User: The target is an MIT domain-containing protein from Saprolegniaceae.

Target sequence: MNYGEAMTLVETAVAAEERGQYERAAQEYFMAASALQSAVQSESSPKIQQLLVVKAQQVEQWATNLFAWLAEGQPGAPPLRM

Starting antibody Fv, numbered sequentially along each chain: VH: EVQLVESGGGLVQPGGSLRLSCAASGFTFSKHIMNWVRQAPGKGLEWVANILRSEDTAYYVDSVRGRFTISRDNAKNSLYLQMNSLRAEDTAVYYCARDGTKYGRGIPFVIEYWGQGTLVTVSS VL: DIQMTQSPSTLSASVGDRVTITCRASQSIANNLAWYQQKPRKAPKLLIYKASNLQSGVPSRFSGSGSGTEFTLTISSLQPDDFATYYCQQYSLFPWTFGGGTKVEIK

Here is the predicted structure of the unmutated complex.
């Protein structure tokens, strides 16, 4: 899976989150992070490879934060993407 | 004790329909993602579908998309699989299975607990 | 779809042997890999998640390693209870897919 395909999955997750579908968004962020990790193999530039790894970790953290917030009964506002 | 008990399997002709049920106990059913996994006699495991707790969002393997519908009733602690347009290749033991995660507190998307299965045979 | 290829398909071993089972993914799955044990006429049991983490209650003789496309399940000293079929599973992208299984038999 390449970078463009992986970013399409990220955008799908963002859209689900913006509609308030937080559990769907969390699952789709997790899959998008996995796709970003897979996209590293399509890159020859070590600098771009590292940026993809960092982005994948960030997107996975978004999934984790949403899952934790959902498990706590949705206290307050949804976690911010950082 | 976590228990998952499948029912509704049986013999059906190709093109027919069956509805599988899974009764859950020993845990808070509504807080878990639920799965169906099947195993053809003498063969390996195949993930079939899952359903999220809060959104009723479902995902399917391509071979069953459009024919099978996963659903849940959280008030009855029950998971279902409606199987339509059945084919010989759908013959399998069907397992009800629970993810291990509790929304960020477990193993996300890993199948942790399995029922004992119900046999579906699709044959003329 | 991500194909998971297990080897060997069958393995004969004696109590006390070190057993190694391998699993290869058709594309990177990072560490999103689980291992299951299944005994005849029984449901599978989770052994390992995230490639190397032991599930609660699983004996420490089981270990997992690998990342990316190559993964290994090791039983350091085979016990009578370990004669079973073992499956790897990826949970990186849908559809989630299993390896073909490795049957560990008594020699």
């Amino acid at each position: 899976m390449n970078y463009g395909e992986a970013m399409t999955l990220v955008e799908t997750a963002v859209a689900a989150e913006e509609r308030g579908q937080y559990e769907r968004a969390a699952q789709e962020y997790f899959m998008a992070a996995s796709a970003l990790q897979s996209a590293v193999q399509s890159e020859s530039s070590p600098k771009i490879q590292q940026l993809l790894v960092v982005k994948a970790q960030q997107v996975e953290q978004w999934a984790t934060n949403l899952f934790a917030w959902l498990a706590e009964g949705q206290p307050g506002a949804p976690p911010l993407r950082m | 004790e976590v228990q998952l008990v499948e029912s509704g399997g049986g013999l059906v002709q190709p093109g027919g329909s069956l509805r599988l049920s899974c009764a859950a106990s020993g845990f808070t059913f509504s807080k878990h993602i639920m799965n169906w996994v099947r195993q053809a006699p003498g063969k390996g495991l195949e993930w079939v579908a899952n359903i999220l707790r809060s959104e009723d969002t479902a995902y399917y393997v391509d071979s069953v998309r459009g024919r099978f519908t996963i659903s849940r009733d959280n008030a009855k602690n029950s998971l279902y699989l409606q199987m339509n347009s059945l084919r010989a290749e759908d013959t399998a033991v069907y397992y009800c299975a629970r993810d291990g995660t509790k929304y960020g507190r477990g193993i996300p998307f890993v199948i942790e607990y399995w029922g004992q299965g119900t046999l579906v045979t699709v044959s003329s | 779809d991500i194909q998971m290829t297990q080897s060997p398909s069958t393995l004969s071993a004696s109590v006390g042997d070190r057993v190694t089972i391998t699993c290869r993914a058709s594309q990177s799955i990072a560490n999103n890999l689980a291992w299951y044990q299944q005994k005849p006429r029984k449901a599978p049991k989770l052994l390992i998640y995230k490639a190397s983490n032991l599930q609660s209650g699983v004996p420490s003789r089981f270990s997992g390693s690998g990342s990316g496309t190559e993964f290994t399940l090791t039983i350091s000293s085979l016990q009578p209870d370990d004669f079973a079929t073992y499956y790897c599973q990826q949970y990186s992208l849908f559809p989630w897919t299993f390896g073909g299984g490795t049957k560990v038999e008594i020699k």

All structures and binding changes here are computational predictions, not observations.

The first mutant changes heavy Asn50 to Tyr and light Leu93 to Phe. The asparagine has no stable target contact, and the leucine rests on target Met31. What happens to complex formation?

Model: It is predicted to be disfavoured, so the starting design remains the incumbent. No reliable bound arrangement emerges. The larger rings may crowd the interface, but neither can be singled out.

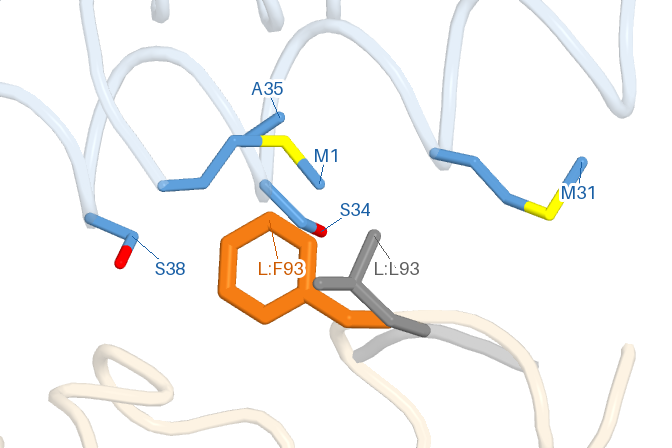
Light Leu93 to Phe, overlaid on the earlier pose near target Met31 and Ser34, with the old side chain gray, the new one orange and target residues blue. Dashes in these pictures mark polar contacts in a single prediction; only those that persist from model to model count as bonds in the text.

User: Heavy Arg53 lies against target Glu23 and bonds to it through its backbone, while the light Ser92 backbone bonds to target Ser34. Would heavy Arg53 to Lys with light Ser92 to Arg raise or lower binding?

Model: Neither; predicted binding is about unchanged, and the incumbent stays. The antibody shifts, the lysine adds a salt bridge to target Glu23, and the new arginine trades the Ser34 hydrogen bond for a salt bridge to target Glu60. Gains and losses may cancel.

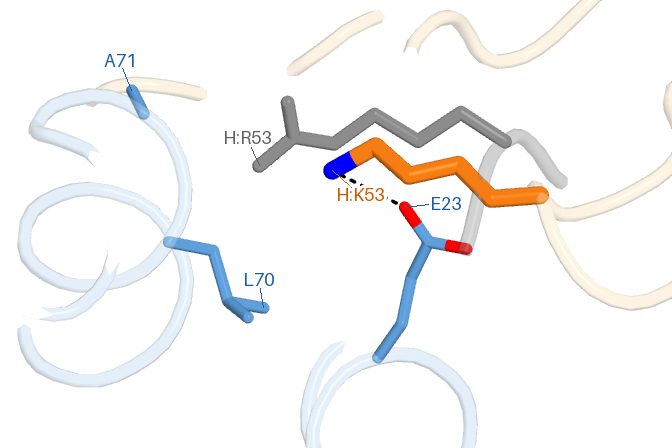
Heavy Arg53 to Lys, with target Glu23, Leu70 and Ala71.

User: Heavy Ser54 hydrogen-bonds to target Glu23 through backbone and side chain, and heavy Pro108 grazes target Phe30. How does changing both to Ile fare?

Model: It fares better in the model and becomes the incumbent. Heavy Ile54 keeps only the backbone bond, while heavy Ile108 settles against target Phe67. Covering that hydrophobic ring plausibly helps, though either change could be responsible.

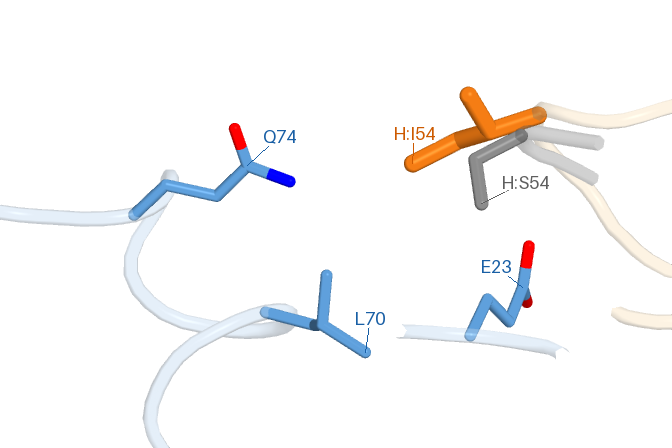
Heavy Ser54 to Ile, with target Glu23, Leu70 and Gln74.

User: Take heavy Tyr59 to Arg, heavy Ile108 to Asn and light Leu93 to Phe. The old residues touch target Gln27, Phe67, and Met31 plus Ser34, respectively. Is this a downgrade?

Model: Yes, a predicted downgrade. Heavy Arg59 bonds to target Gln27 and Glu28 but approaches the likewise positive Arg24. Light Phe93 meets target Met1, Ser34 and Ala35, and heavy Asn108 loses target Phe67. Repulsion and lost hydrophobic contact may outweigh the gains.

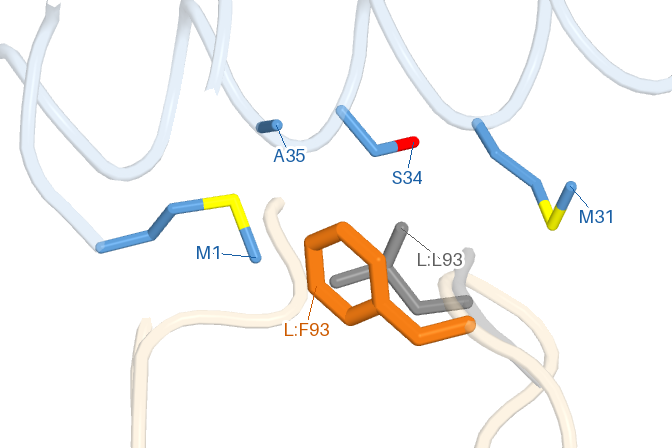
Light Leu93 to Phe, with target Met1, Met31, Ser34 and Ala35.

User: Heavy Ile107 has no lasting contact, and light Leu93 sits against target Met31 and Ser34. Predict the effect of heavy Ile107 to Leu with light Leu93 to Gly.

Model: Complex formation is predicted to be strongly disfavoured, with no dependable binding geometry. Glycine removes packing and loosens the backbone, but without a trustworthy structure the cause in this pairing stays unclear.

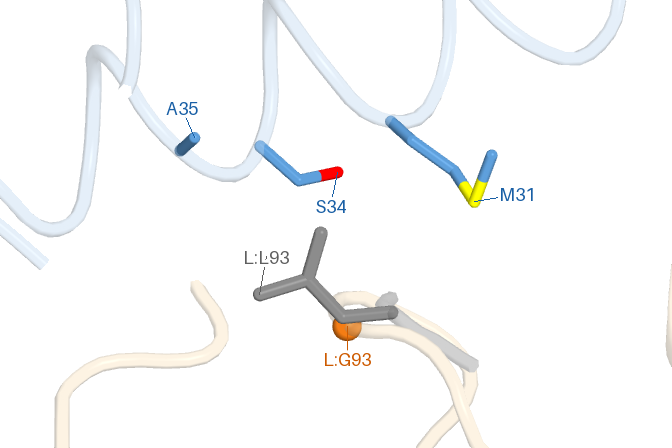
Light Leu93 to Gly, overlaid on the earlier pose near target Met31 and Ser34.

User: Heavy Leu52 touches target Glu23, light Ser92 bonds to target Ser34, and light Phe94 covers target Gln27 and Met31. Would Leu52 to Met, Ser92 to Pro and Phe94 to Ser raise or lower binding?

Model: Lower it sharply, the model predicts, and the antibody's placement becomes uncertain. Proline cannot donate serine's hydrogen bonds, and serine cannot replace a ring's nonpolar surface, so both may contribute.

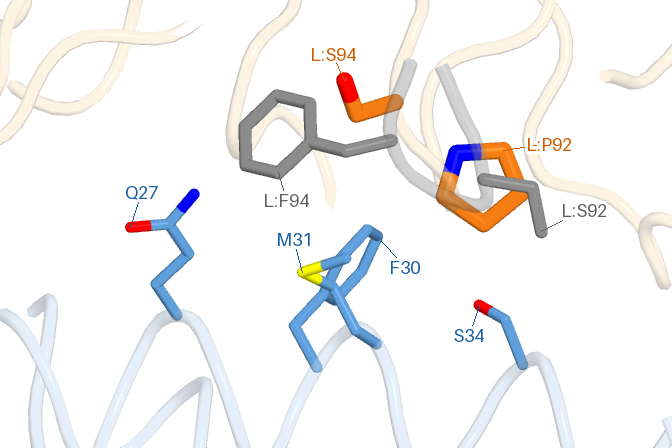
Light Ser92 to Pro and Phe94 to Ser, with target Gln27, Phe30, Met31 and Ser34.

User: Heavy Glu55 touches target Gln21 and Glu23 and bonds to the backbone of target Tyr22 and Arg24. Heavy Thr57 leans on that arginine. How does Glu55 to Gly with Thr57 to Ile fare?

Model: It is predicted to fare far worse, with no settled complex. A carboxylate suits the exposed backbone amides at the start of a target helix, so glycine probably removes an anchor, although the isoleucine may also hurt.

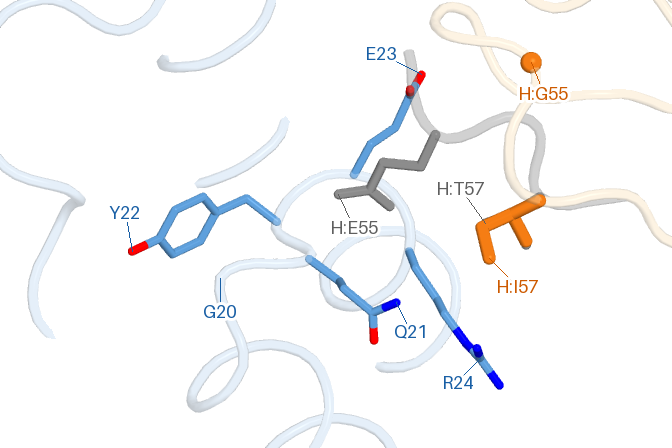
Heavy Glu55 to Gly and Thr57 to Ile, overlaid on the earlier pose near target Gly20 through Arg24.

User: Heavy Leu52 contacts target Glu23, and heavy Gly106 brushes target Thr64. Is Leu52 to Tyr with Gly106 to Ser a downgrade?

Model: Yes, a modelled downgrade. The tyrosine reaches target Glu23 and Gln27, while the serine holds no contact. Light Ser92 and Gln27 lose hydrogen bonds to target Ser34 and Ser38, though light Asn32 gains one to target Ser34. Added heavy-chain bulk may disturb the light chain's fit.

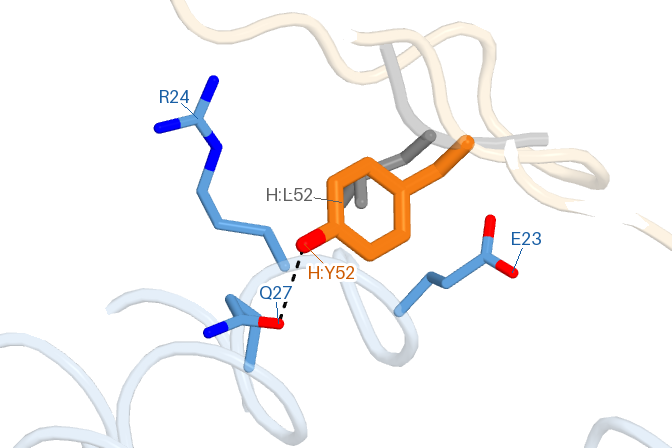
Heavy Leu52 to Tyr, with target Glu23, Arg24 and Gln27.

User: Heavy Phe109 nestles against target Gln27, Phe30 and Phe67, light Lys50 has no regular partner, and light Ser92 bonds to target Ser34. Predict the outcome of Phe109 to Tyr, Lys50 to Asp and Ser92 to Gln.

Model: Complex formation is predicted to be disfavoured. The antibody moves, light Gln92 bonds to target Ser38, and heavy Tyr109 keeps none of the old ring's contacts. Its hydroxyl may suit that largely nonpolar patch poorly.

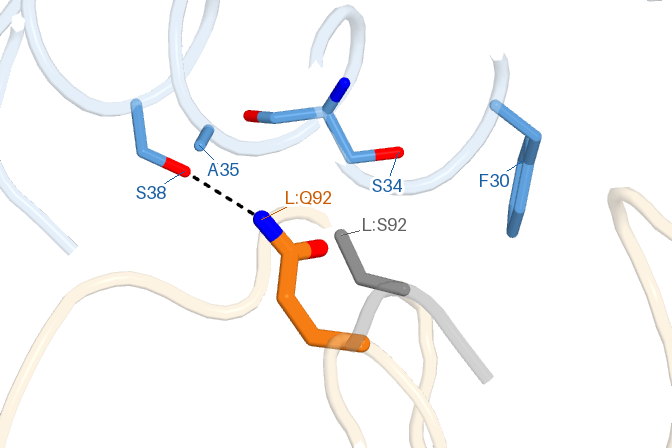
Light Ser92 to Gln, with target Phe30, Ser34 and Ser38.

User: Heavy Ile33 skims target Glu23, and heavy Leu52 presses against it. Would Ile33 to Val with Leu52 to Ile raise or lower binding?

Model: Lower it greatly, by prediction, leaving no convincing placement. Both changes preserve hydrophobicity, which suggests that side-chain length or branching matters here.

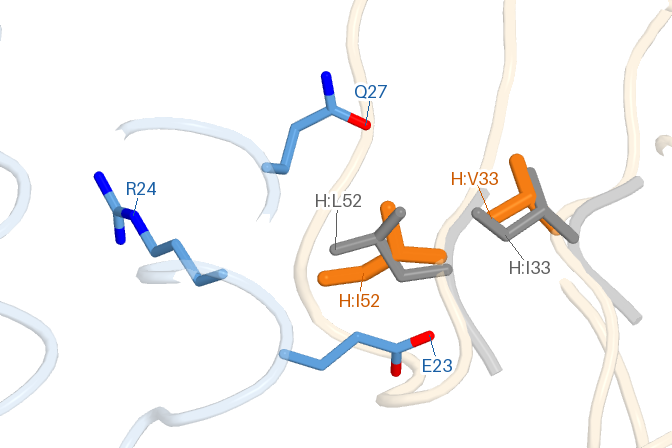
Heavy Leu52 to Ile and Ile33 to Val, overlaid on the earlier pose near target Glu23, Arg24 and Gln27.

User: Heavy Asp99 has no consistent target contact, and light Leu93 touches target Met31 and Ser34. How does Asp99 to Leu with Leu93 to Gly fare?

Model: It fares better in the prediction and becomes the incumbent. Heavy Leu99 holds no contact either, and light Gly93 only grazes target Phe30 and Ser34. The antibody resettles, bringing heavy Ile33 onto target Glu23 and heavy Tyr59 onto target Glu28 and Met31, while heavy Ile54 and Glu55 lose hydrogen bonds. The benefit therefore seems indirect. The same glycine accompanied a large loss earlier, so its context apparently matters.

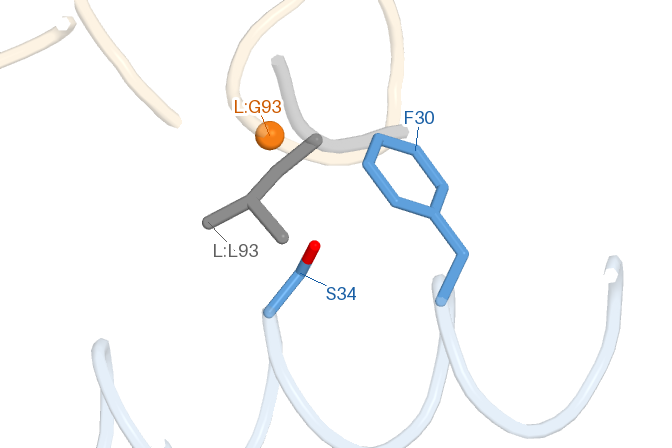
Light Leu93 to Gly near target Phe30 and Ser34, with the earlier binder overlaid on the mutant's pose.

User: Heavy Thr57 touches target Arg24, and light Gly93 skims target Phe30 and Ser34. Light Phe94 now covers target Phe30 and Met31, its backbone bonding to target Ser34. Is Thr57 to Ser, Gly93 to Ala and Phe94 to Leu a downgrade?

Model: Yes, a large predicted downgrade, without a well-defined complex. Leucine may match those target side chains less well than a flat ring, or the shifted loop may lack room for alanine.

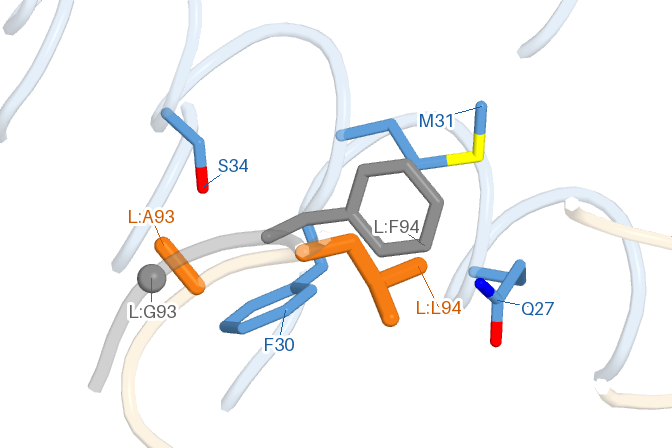
Light Phe94 to Leu and Gly93 to Ala, overlaid on the earlier pose near target Phe30, Met31 and Ser34.

User: Heavy Leu52 meets target Glu23 and Arg24, and heavy Ile107 now meets target Phe30, Ala63, Thr64 and Phe67. Light Phe94 sits as before. Predict the effect of Leu52 to Thr, Ile107 to Leu and Phe94 to Arg.

Model: Complex formation is predicted to be heavily disfavoured, and new contacts cannot be assigned. Placing a charge against target Phe30 and Met31 could be costly, as could shortening heavy Leu52.

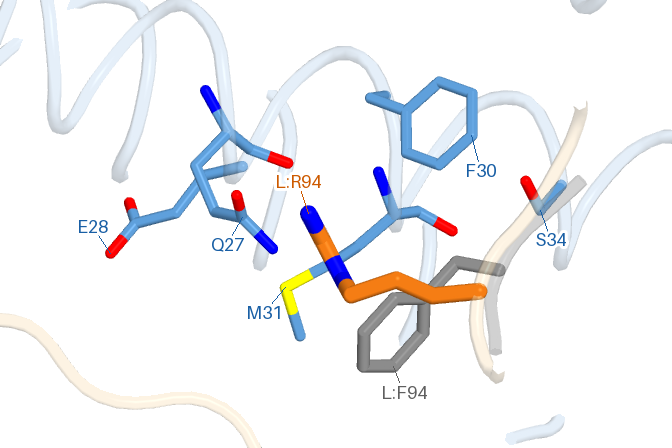
Light Phe94 to Arg, overlaid on the earlier pose near target Glu28, Phe30 and Met31.

User: Heavy Arg53 and Arg105 form salt bridges with target Glu23 and Glu72, respectively, and light Phe94 covers target Phe30 and Met31. Would Arg53 to Gln, Arg105 to Val and Phe94 to Tyr raise or lower binding?

Model: It is expected to fall steeply, and no credible arrangement appears. The mutant removes both bridging charges and brings a hydroxyl to a hydrophobic contact, but their separate costs, if any, are unknown.

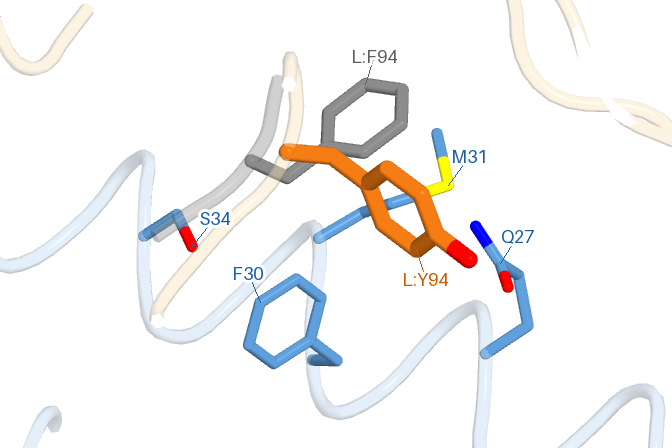
Light Phe94 to Tyr, overlaid on the earlier pose near target Phe30 and Met31.

User: Consider heavy Thr57 to Glu, Tyr59 to His and Gly106 to Ile. The threonine touches target Arg24, the tyrosine spans target Gln27, Glu28 and Met31 and bonds to the glutamate, and the glycine brushes target Thr64, Phe67 and Ala68. How does this fare?

Model: Far worse in the model, which cannot place it reliably. Histidine may fall short of tyrosine's contacts, and isoleucine may not fit where glycine lies close to the helix.

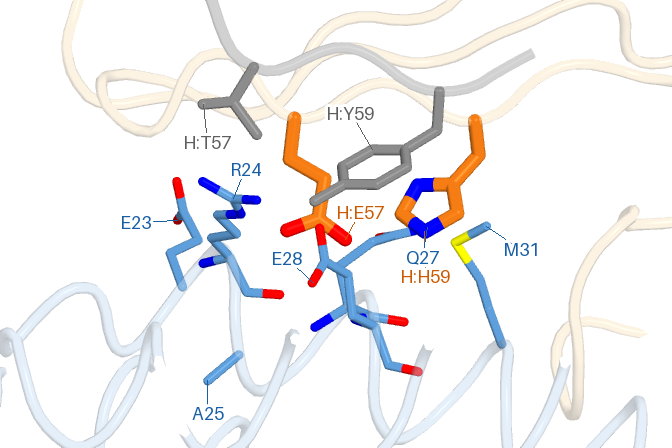
Heavy Tyr59 to His and Thr57 to Glu, overlaid on the earlier pose near target Arg24, Gln27, Glu28 and Met31.

User: Heavy Thr101 has no firm contact, heavy Arg105 pairs with target Glu72, and heavy Ile107 touches target Phe30, Ala63, Thr64 and Phe67. Is Thr101 to Ile, Arg105 to Gly and Ile107 to Leu a downgrade?

Model: No, a predicted upgrade, and the new incumbent. Heavy Ile101 reaches target Phe67, heavy Leu107 keeps all but target Phe30, and heavy Gly105 gives up the salt bridge. Heavy Ile54 and Glu55 regain hydrogen bonds to target Glu23 and Tyr22. Extra nonpolar cover on target Phe67 may explain the gain, though no change is isolated. Heavy Leu107, present in two earlier losses, is evidently tolerable here.

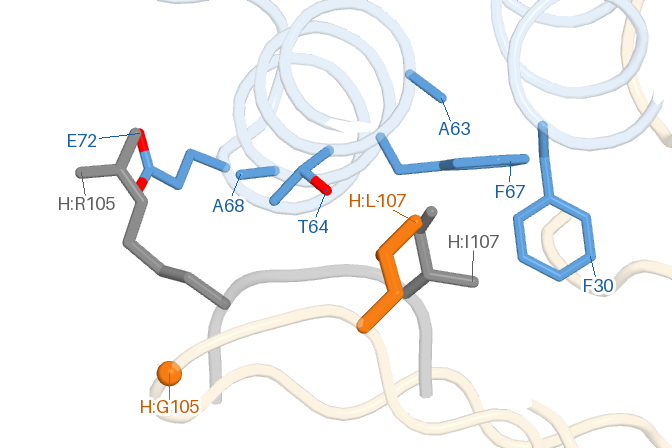
Heavy Ile107 to Leu and Arg105 to Gly, with target Ala63, Thr64, Phe67 and Glu72.

User: Heavy Glu55 bonds to the backbone of target Tyr22 and Arg24 but sits near the negative target Glu23. Light Phe94 still covers target Phe30 and Met31. Predict the outcome of Glu55 to Phe with Phe94 to Leu.

Model: Complex formation is predicted to be strongly disfavoured, with no clear binding mode. Any relief of repulsion is probably outweighed by losing the carboxylate's hydrogen bonds, the light-chain ring, or both.

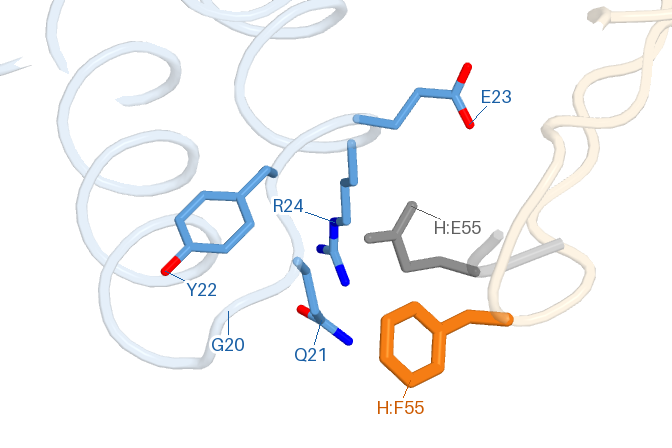
Heavy Glu55 to Phe, with target Gly20 through Arg24.

User: Starting from those same contacts, would heavy Glu55 to Lys with light Phe94 to Val raise or lower binding?

Model: Lower it greatly, according to the model, and the geometry is unresolved. Lysine could attract target Glu23 but cannot accept hydrogen bonds from backbone amides, and valine offers less packing surface. Either might account for the loss.

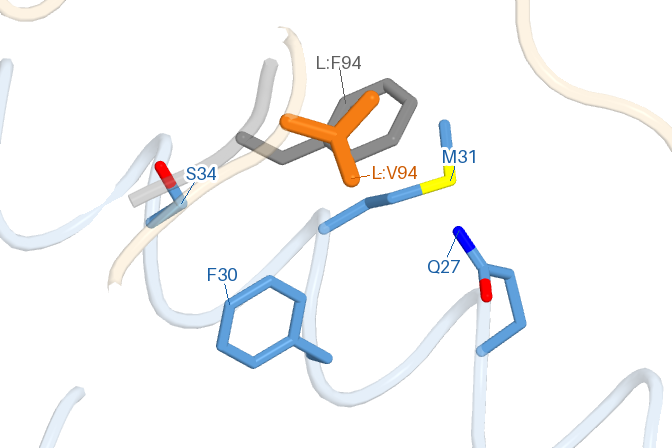
Light Phe94 to Val, overlaid on the earlier pose near target Phe30, Met31 and Ser34.

User: Which design is best overall?

Model: The incumbent carrying heavy Ser54 to Ile, Asp99 to Leu, Thr101 to Ile, Arg105 to Gly, Ile107 to Leu and Pro108 to Ile, plus light Leu93 to Gly. It is predicted to bind far better than the start, with a confidently modelled interface.

Final sequence: VH: EVQLVESGGGLVQPGGSLRLSCAASGFTFSKHIMNWVRQAPGKGLEWVANILRIEDTAYYVDSVRGRFTISRDNAKNSLYLQMNSLRAEDTAVYYCARLGIKYGGGLIFVIEYWGQGTLVTVSS VL: DIQMTQSPSTLSASVGDRVTITCRASQSIANNLAWYQQKPRKAPKLLIYKASNLQSGVPSRFSGSGSGTEFTLTISSLQPDDFATYYCQQYSGFPWTFGGGTKVEIK

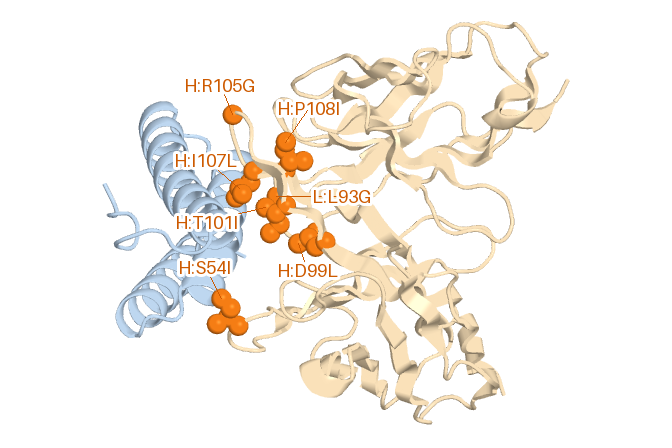
The final complex, with the target pale blue, the binder pale orange and side chains that differ from the start as orange spheres.

User: What does this target want from a binder?

Model: The predictions favour hydrophobic cover over target Phe30, Met31 and Phe67. Heavy Ile101, Tyr103, Leu107 and Phe109 surround target Phe67. Heavy Phe109 and light Phe94 and Trp96 meet target Phe30, with light Phe94 also covering target Met31.

At the polar end, they favour heavy Glu55 bonding to the target backbone, a positive heavy residue 53 beside target Glu23, close packing there by heavy Ile33 and Leu52, and heavy Tyr59 bonding to target Glu28. The salt bridge to target Glu72 appears dispensable.

They argue against replacing light Phe94 or heavy Leu52, Glu55, Tyr59 or Phe109, even with similar side chains where those were tried. Every such mutant is predicted to be worse, although each carries other changes too, so the blame on any single position remains an inference.